Side-chain preferences of a minibinder against secondary thiamine-phosphate synthase

The target is a bacterial secondary thiamine-phosphate synthase, possibly a single domain of it. Its binding site comprises a strand near the amino terminus, a neighbouring helix, and nearby loop, strand and helical segments.

Target sequence: MISTLTFDVTRQGLLDISAELNAVVREVDLEEGLCTLFIQHTSASLLVQESYDPSARRDLESWLNRLVPENDPLYTHTLEGSDDMPAHIKAALTASSVSIPVIAGELALGTWQGVYLWEHRHQPGRRRIIIHLT

Starting binder, 78 residues: QEPYEITIRRTYIGGGEPDPEDPQQTEGEVIVDVIITDSDGDVYPFTETIPRAEADAGLAELVFDSIKAVRAHRRAQQ

The predicted pose of the binder on its target:
């Protein structure tokens, strides 16, 4: 089964999409299989990461923003705003897809794991994620 | 299993938007919009207002129920 999830994102950062994703997986009622997510953008990415303590997510966001600063004088791709080339680099350093096993009709996430859309641009927008359940 | 496009929006009312400095904010409500587009391009909107404290569970339930309702509707059309 292939479907598309579209999310309205309002700011740069990690958006927890686990609730939406779990609902789709449960509705398909696949007993055993694989859930593959693919984000159809060059300036956003996917992450399976800690869902319990918000400070872990804040530290991740701060760390990546420090690693890939805006307005680095070495950037030559500058016509799309100061966060565009950084967003491309951040996406290149992170994942365009994730695969999560399905067991007993549910994603096989550990207790502390959530699935995240990582928005790298500051402007609000829409992000499309392909779901492939096999 | 027929493919669908599923558009999801959360709109926070009362208590403001989620605040990274106060991630435990549970006052107010969230309007959840689920818009399903089937393979023929027909559009099925679903909306609920959910207490913020229950937003994740309520959103998951609306997504599940919305897809199920669209499948039942399309089956009855065949």

All structures and outcomes here are computed, with no assay behind them. Each round changes the best design so far, called the template, and is judged against it.

The first round tests R71A, and the verdict is a predicted loss of binding. Arg71, on the binder's helix, lies against target Glu27 and forms a salt bridge with it. Alanine has neither the reach nor the charge to do so, which probably explains the loss.

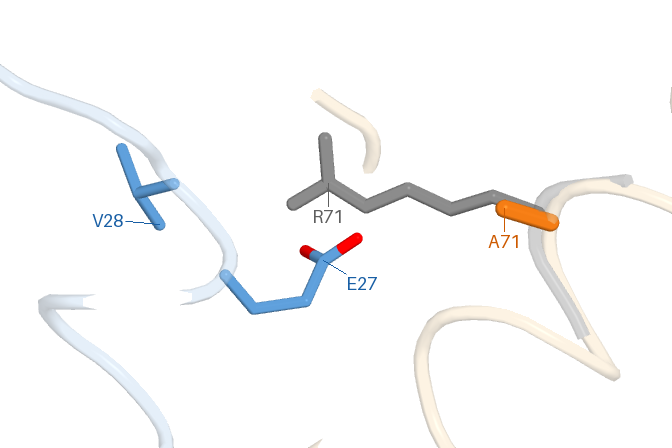
R71A near target Glu27 and Val28, with the old side chain gray, the new one orange and target residues blue. In every panel, a dashed line is a polar contact in that particular model; only those that persist from model to model count as bonds in the text.

The Y4H variant is assessed next, and its predicted binding is weaker than the template's. Position 4, on the binder's first strand, still pairs with the backbone of target Thr4 but loses its backbone hydrogen bond to Ser3, which binder Pro3 takes up. Binder Gln1 also leaves target Met1, suggesting that the more polar ring unsettles this end of the strand.

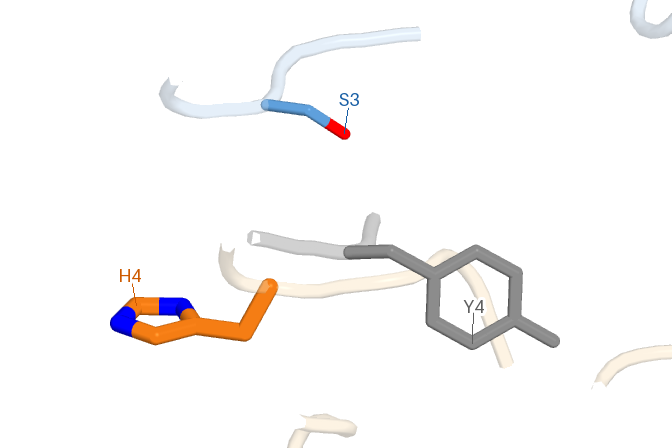
Y4H beside target Ser3.

For F64L, the computed outcome relative to the template is a loss. Phe64 on the binder's helix covers target Arg26 and Glu27, whereas leucine reaches only Glu27, and binder Ile67 parts from target Val24. The broad ring seems better suited to spanning this helical surface.

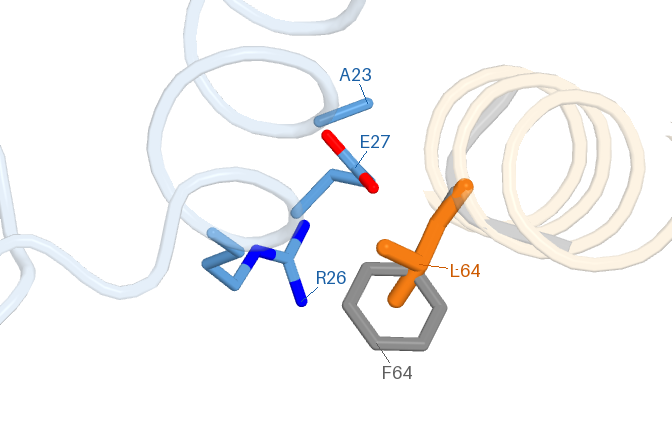
F64L with target Ala23, Arg26 and Glu27.

Y4L, in short, is likely to bind far better, and it becomes the template. Leucine keeps tyrosine's backbone hydrogen bonds to target Ser3 and Thr4, so the contacts do not explain the gain. A compact nonpolar side chain may simply sit more comfortably on the paired strand.

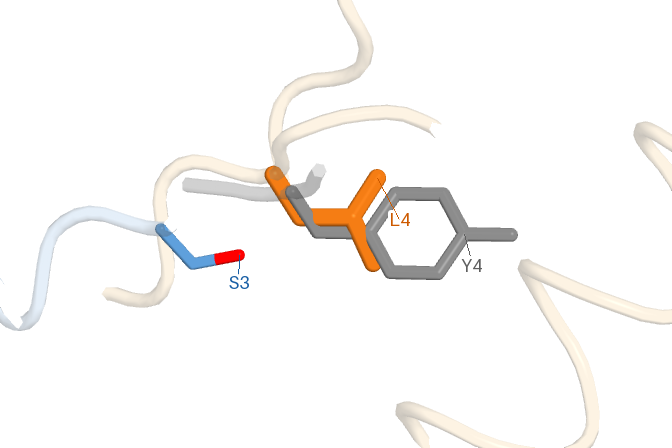
Y4L beside target Ser3.

The I6H variant is expected to bind far less avidly than the template. Histidine preserves the strand pairing with target Thr4 and Thr6 and the contact with Leu5, even adding a hydrogen bond to the Thr4 backbone. However, binder Ile8 loses target Phe7. A polar ring probably fits poorly among these hydrophobic neighbours.

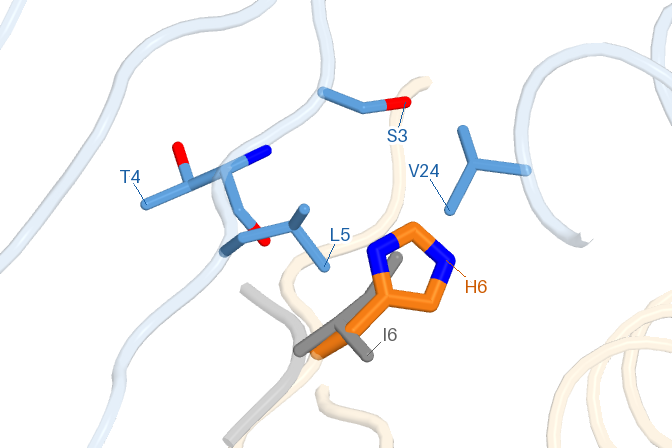
I6H among target Ser3, Thr4, Leu5 and Val24.

Modelling indicates that L4Q greatly weakens the interface. Like histidine at this strand position, glutamine stays paired with target Thr4 but gives up the bond to Ser3. Both polar replacements thus point to a preference for a nonpolar residue.

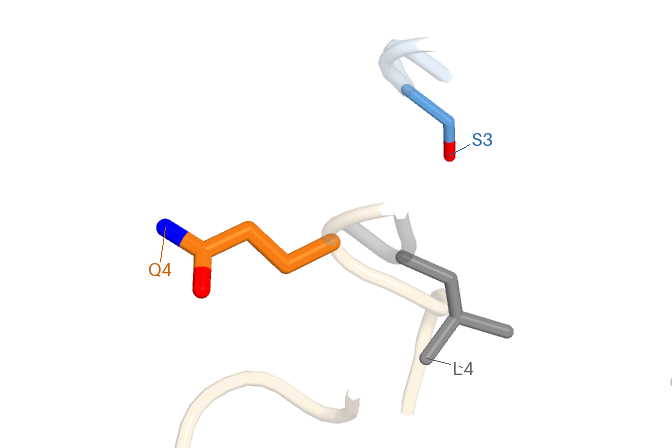
L4Q beside target Ser3.

The verdict on L59T with A60E is a predicted gain, and both helix changes are carried forward. Thr59 keeps target Glu20 but loses Ala19 in this model. Glu60 extends beyond alanine's contact with target Ala19 to Asn22 and Ala23, and forms a salt bridge with Arg26. That added reach and charge plausibly help, although neither change is tested alone. Binder Asp56 now lies close to the like charge of target Asp16.

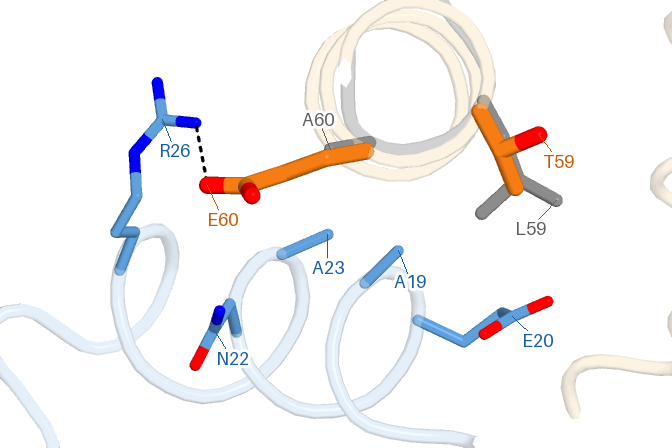
L59T and A60E with target Ala19, Glu20, Asn22, Ala23 and Arg26.

D56R is assessed next, and its predicted binding is stronger, making it the new template. On the binder's helix, arginine replaces the apparent repulsion from target Asp16 with a salt bridge and donates a hydrogen bond to the Ser51 backbone. Binder Arg10 also gains contacts with target Leu15 and Asp16. Better charge matching is the likely cause.

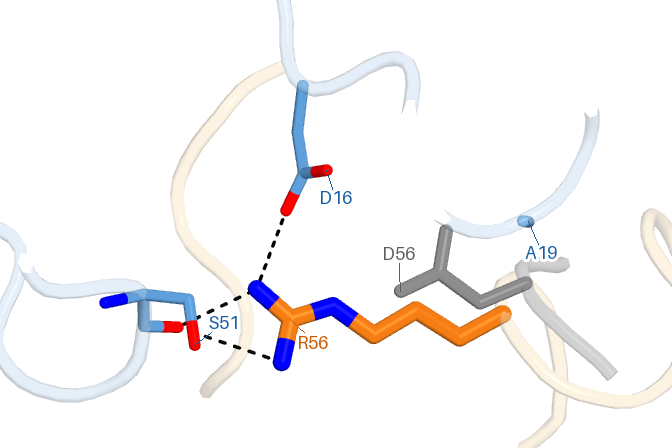
D56R with target Asp16, Ala19 and Ser51.

For Q1M with E61I, the computed outcome is a large loss. The binder's terminal residue moves from target Met1 to Glu27 and Val28, while isoleucine on the helix cannot keep Glu61's salt bridge to target Arg26. Binder Glu5 also loses contacts along the target strand. Either the displaced terminus or the missing charge could be responsible.

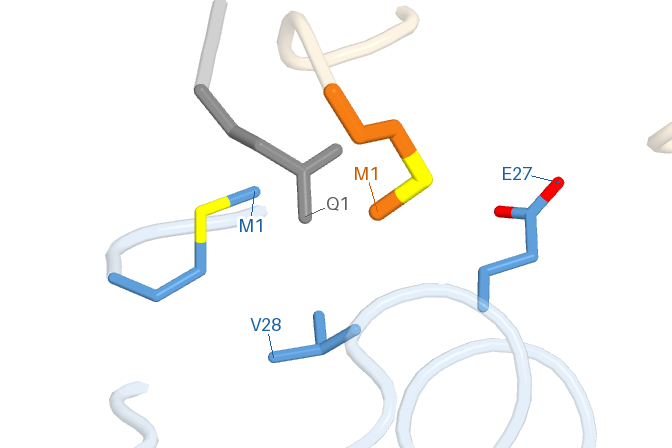
Q1M with target Met1, Glu27 and Val28.

Q24M with K68R, in brief, likely leaves binding unchanged, and the template stands. In the binder's loop, methionine trades a hydrogen bond to the backbone of target Tyr52 for nonpolar contact with Pro54, perhaps an even exchange. At helix position 68, lysine and arginine both merely graze target Glu27.

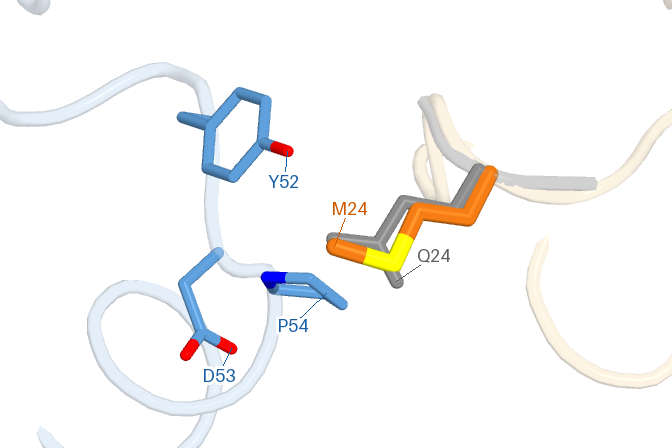
Q24M near target Tyr52, Asp53 and Pro54.

The R10G variant is expected to bind less avidly than the template. From the binder's strand, Arg10 rests on target Leu15, hydrogen-bonds to the Asp16 backbone and pairs with the charge of Glu20. Glycine does none of this, and binder Asp19 loses its salt bridges to target Arg57 and Arg58. The arginine may therefore also help position the loop that follows it.

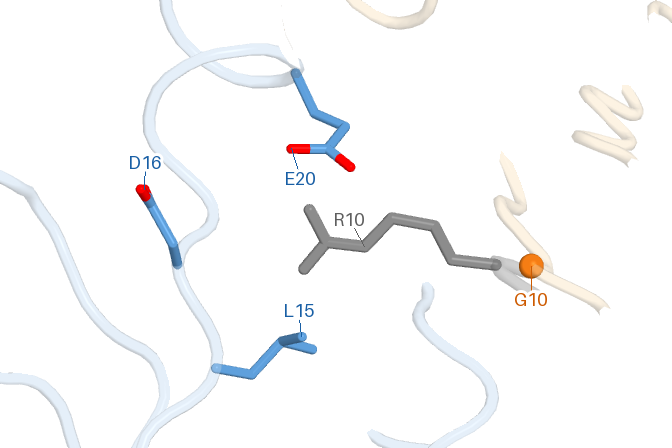
R10G with target Leu15, Asp16 and Glu20.

Modelling suggests that E5L leaves the interface about as strong as before. Leucine on the binder's strand retains contact with target Thr4 but forfeits a hydrogen bond to Thr6 and a salt bridge to Arg128. These polar links apparently add little, perhaps because water competes for them.

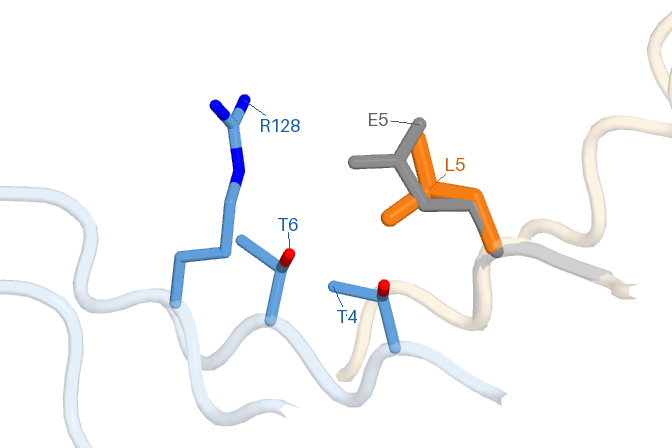
E5L with target Thr4, Thr6 and Arg128.

The predicted verdict on E5G is neutral. Glycine lacks the same polar links and only brushes target Thr4, which argues that the side chain here matters little. The template keeps Glu5.

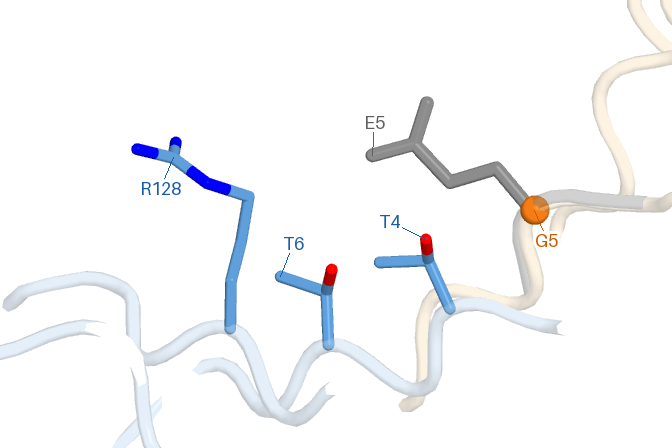
E5G with target Thr4, Thr6 and Arg128.

The next round assesses I8T with D22Y, and predicted binding is weaker than the template's. Threonine maintains strand pairing with target Thr6 and Asp8 but loses the hydrophobic contact with Phe7. In the binder's loop, tyrosine gives up Asp22's contact with target Pro54 and its salt bridge to Arg58, and binder Asp19's salt bridges disappear too. Either change could account for the result.

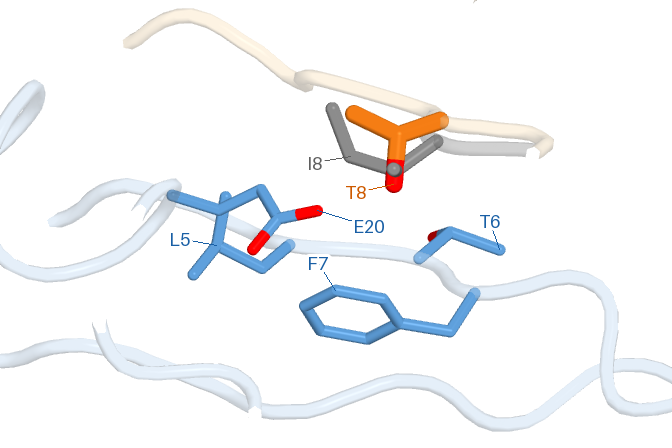
I8T among target Leu5, Thr6, Phe7 and Glu20.

For Q24R with S39A, the computed outcome is a draw, and neither loop change is kept. Arginine lies against target Tyr52 and Pro54, possibly offsetting the lost hydrogen bond to the Tyr52 backbone. Position 39 has no lasting contact with the target in either form.

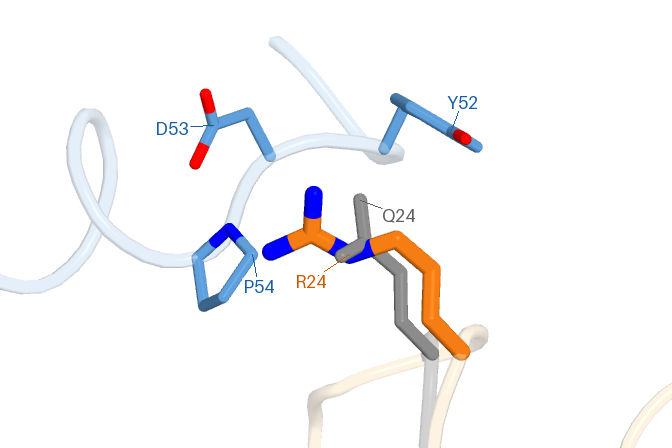
Q24R near target Tyr52, Asp53 and Pro54.

I6L with R9G, in short, likely makes no difference to binding, so the template remains. On the binder's strand, leucine preserves both the backbone pairing and the contact with target Leu5, and unlike histidine it is aliphatic. Glycine nearly abandons Arg9's contact with target Asp8, at no evident cost in this combination.

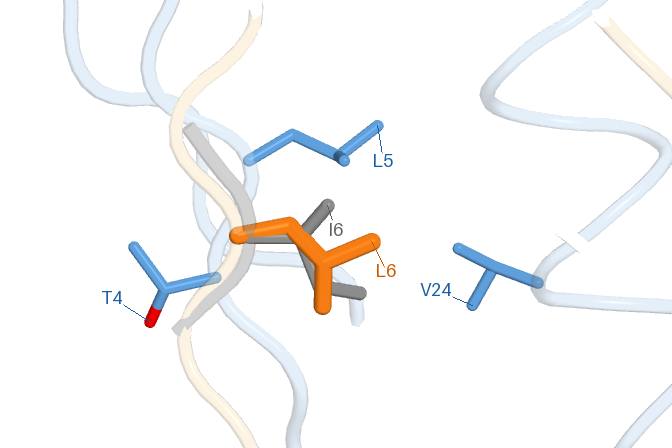
I6L among target Thr4, Leu5 and Val24.

The variant carrying P20D and R56S is expected to bind about as well as the template and is not adopted. The binder's loop loses only a glancing contact with target Arg11, but serine on the helix gives up the bonds to target Asp16 and Ser51. The earlier gain at position 56 may thus owe more to removing aspartate than to adding arginine, although the paired change leaves this uncertain.

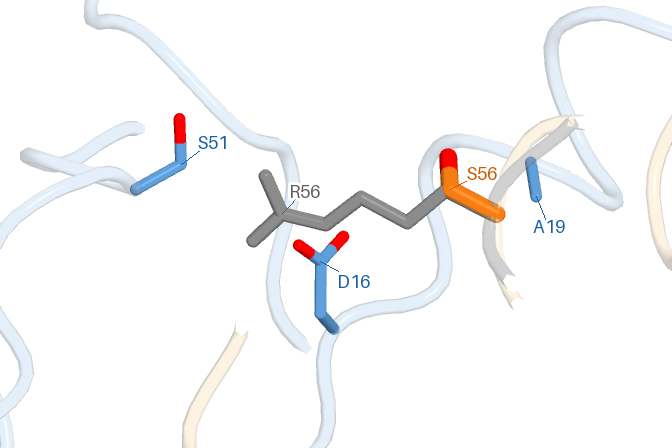
R56S with target Asp16, Ala19 and Ser51.

Modelling indicates that R10F with R71Y weakens the interface. Phe10 on the binder's strand scarcely reaches target Glu20, and Tyr71 on its helix touches target Glu27 without a salt bridge. Loop contacts fall away as they do with R10G. Aromatic bulk appears to be a poor substitute for positive charge, though the two effects cannot be separated.

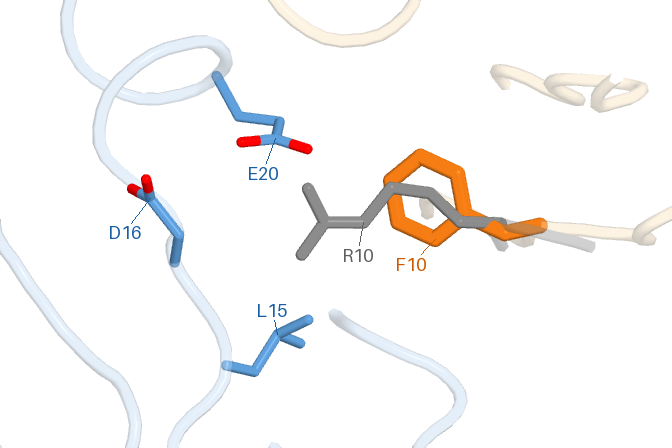
R10F with target Leu15, Asp16 and Glu20.

The best design in the series combines Y4L, D56R, L59T and A60E. It is predicted to bind far better than the starting binder, and its interface is modelled with confidence.

Final sequence: QEPLEITIRRTYIGGGEPDPEDPQQTEGEVIVDVIITDSDGDVYPFTETIPRAEARAGTEELVFDSIKAVRAHRRAQQ

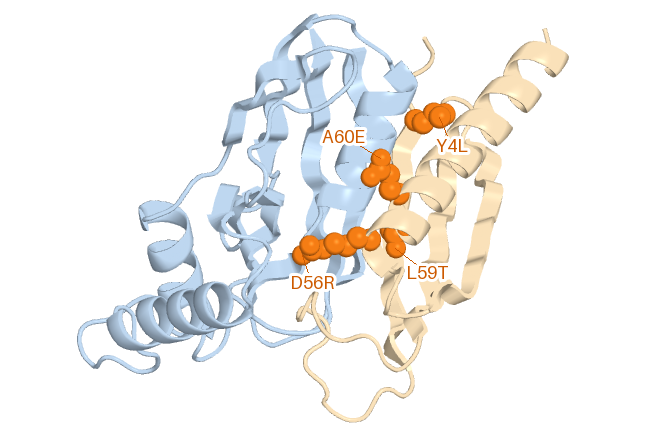
The final complex, with the target pale blue, the binder pale orange and side chains that differ from the start as orange spheres.

The predictions favor a binder whose strand pairs with the backbone of target Thr4, Thr6 and Asp8. That strand does best with leucine at position 4, isoleucine or leucine at 6, and probably a hydrophobic residue at 8 against target Phe7. Arginine at 10 ties it to target Leu15, Asp16 and Glu20. Binder position 5 is tolerant, as 9, 20 and 24 appear to be from paired changes.

On the binder's helix, the predictions favor phenylalanine at 64, arginine at 71 opposite target Glu27, and Thr59 together with Glu60, the latter facing target Arg26. Less directly, they support keeping acidic residues at 61 and at loop position 22, opposite target Arg26 and Arg58 respectively. The features to avoid are polar replacements at 4 and 6, a negative charge at 56 beside target Asp16, a smaller side chain at 64, and removal of the arginines at 10 and 71.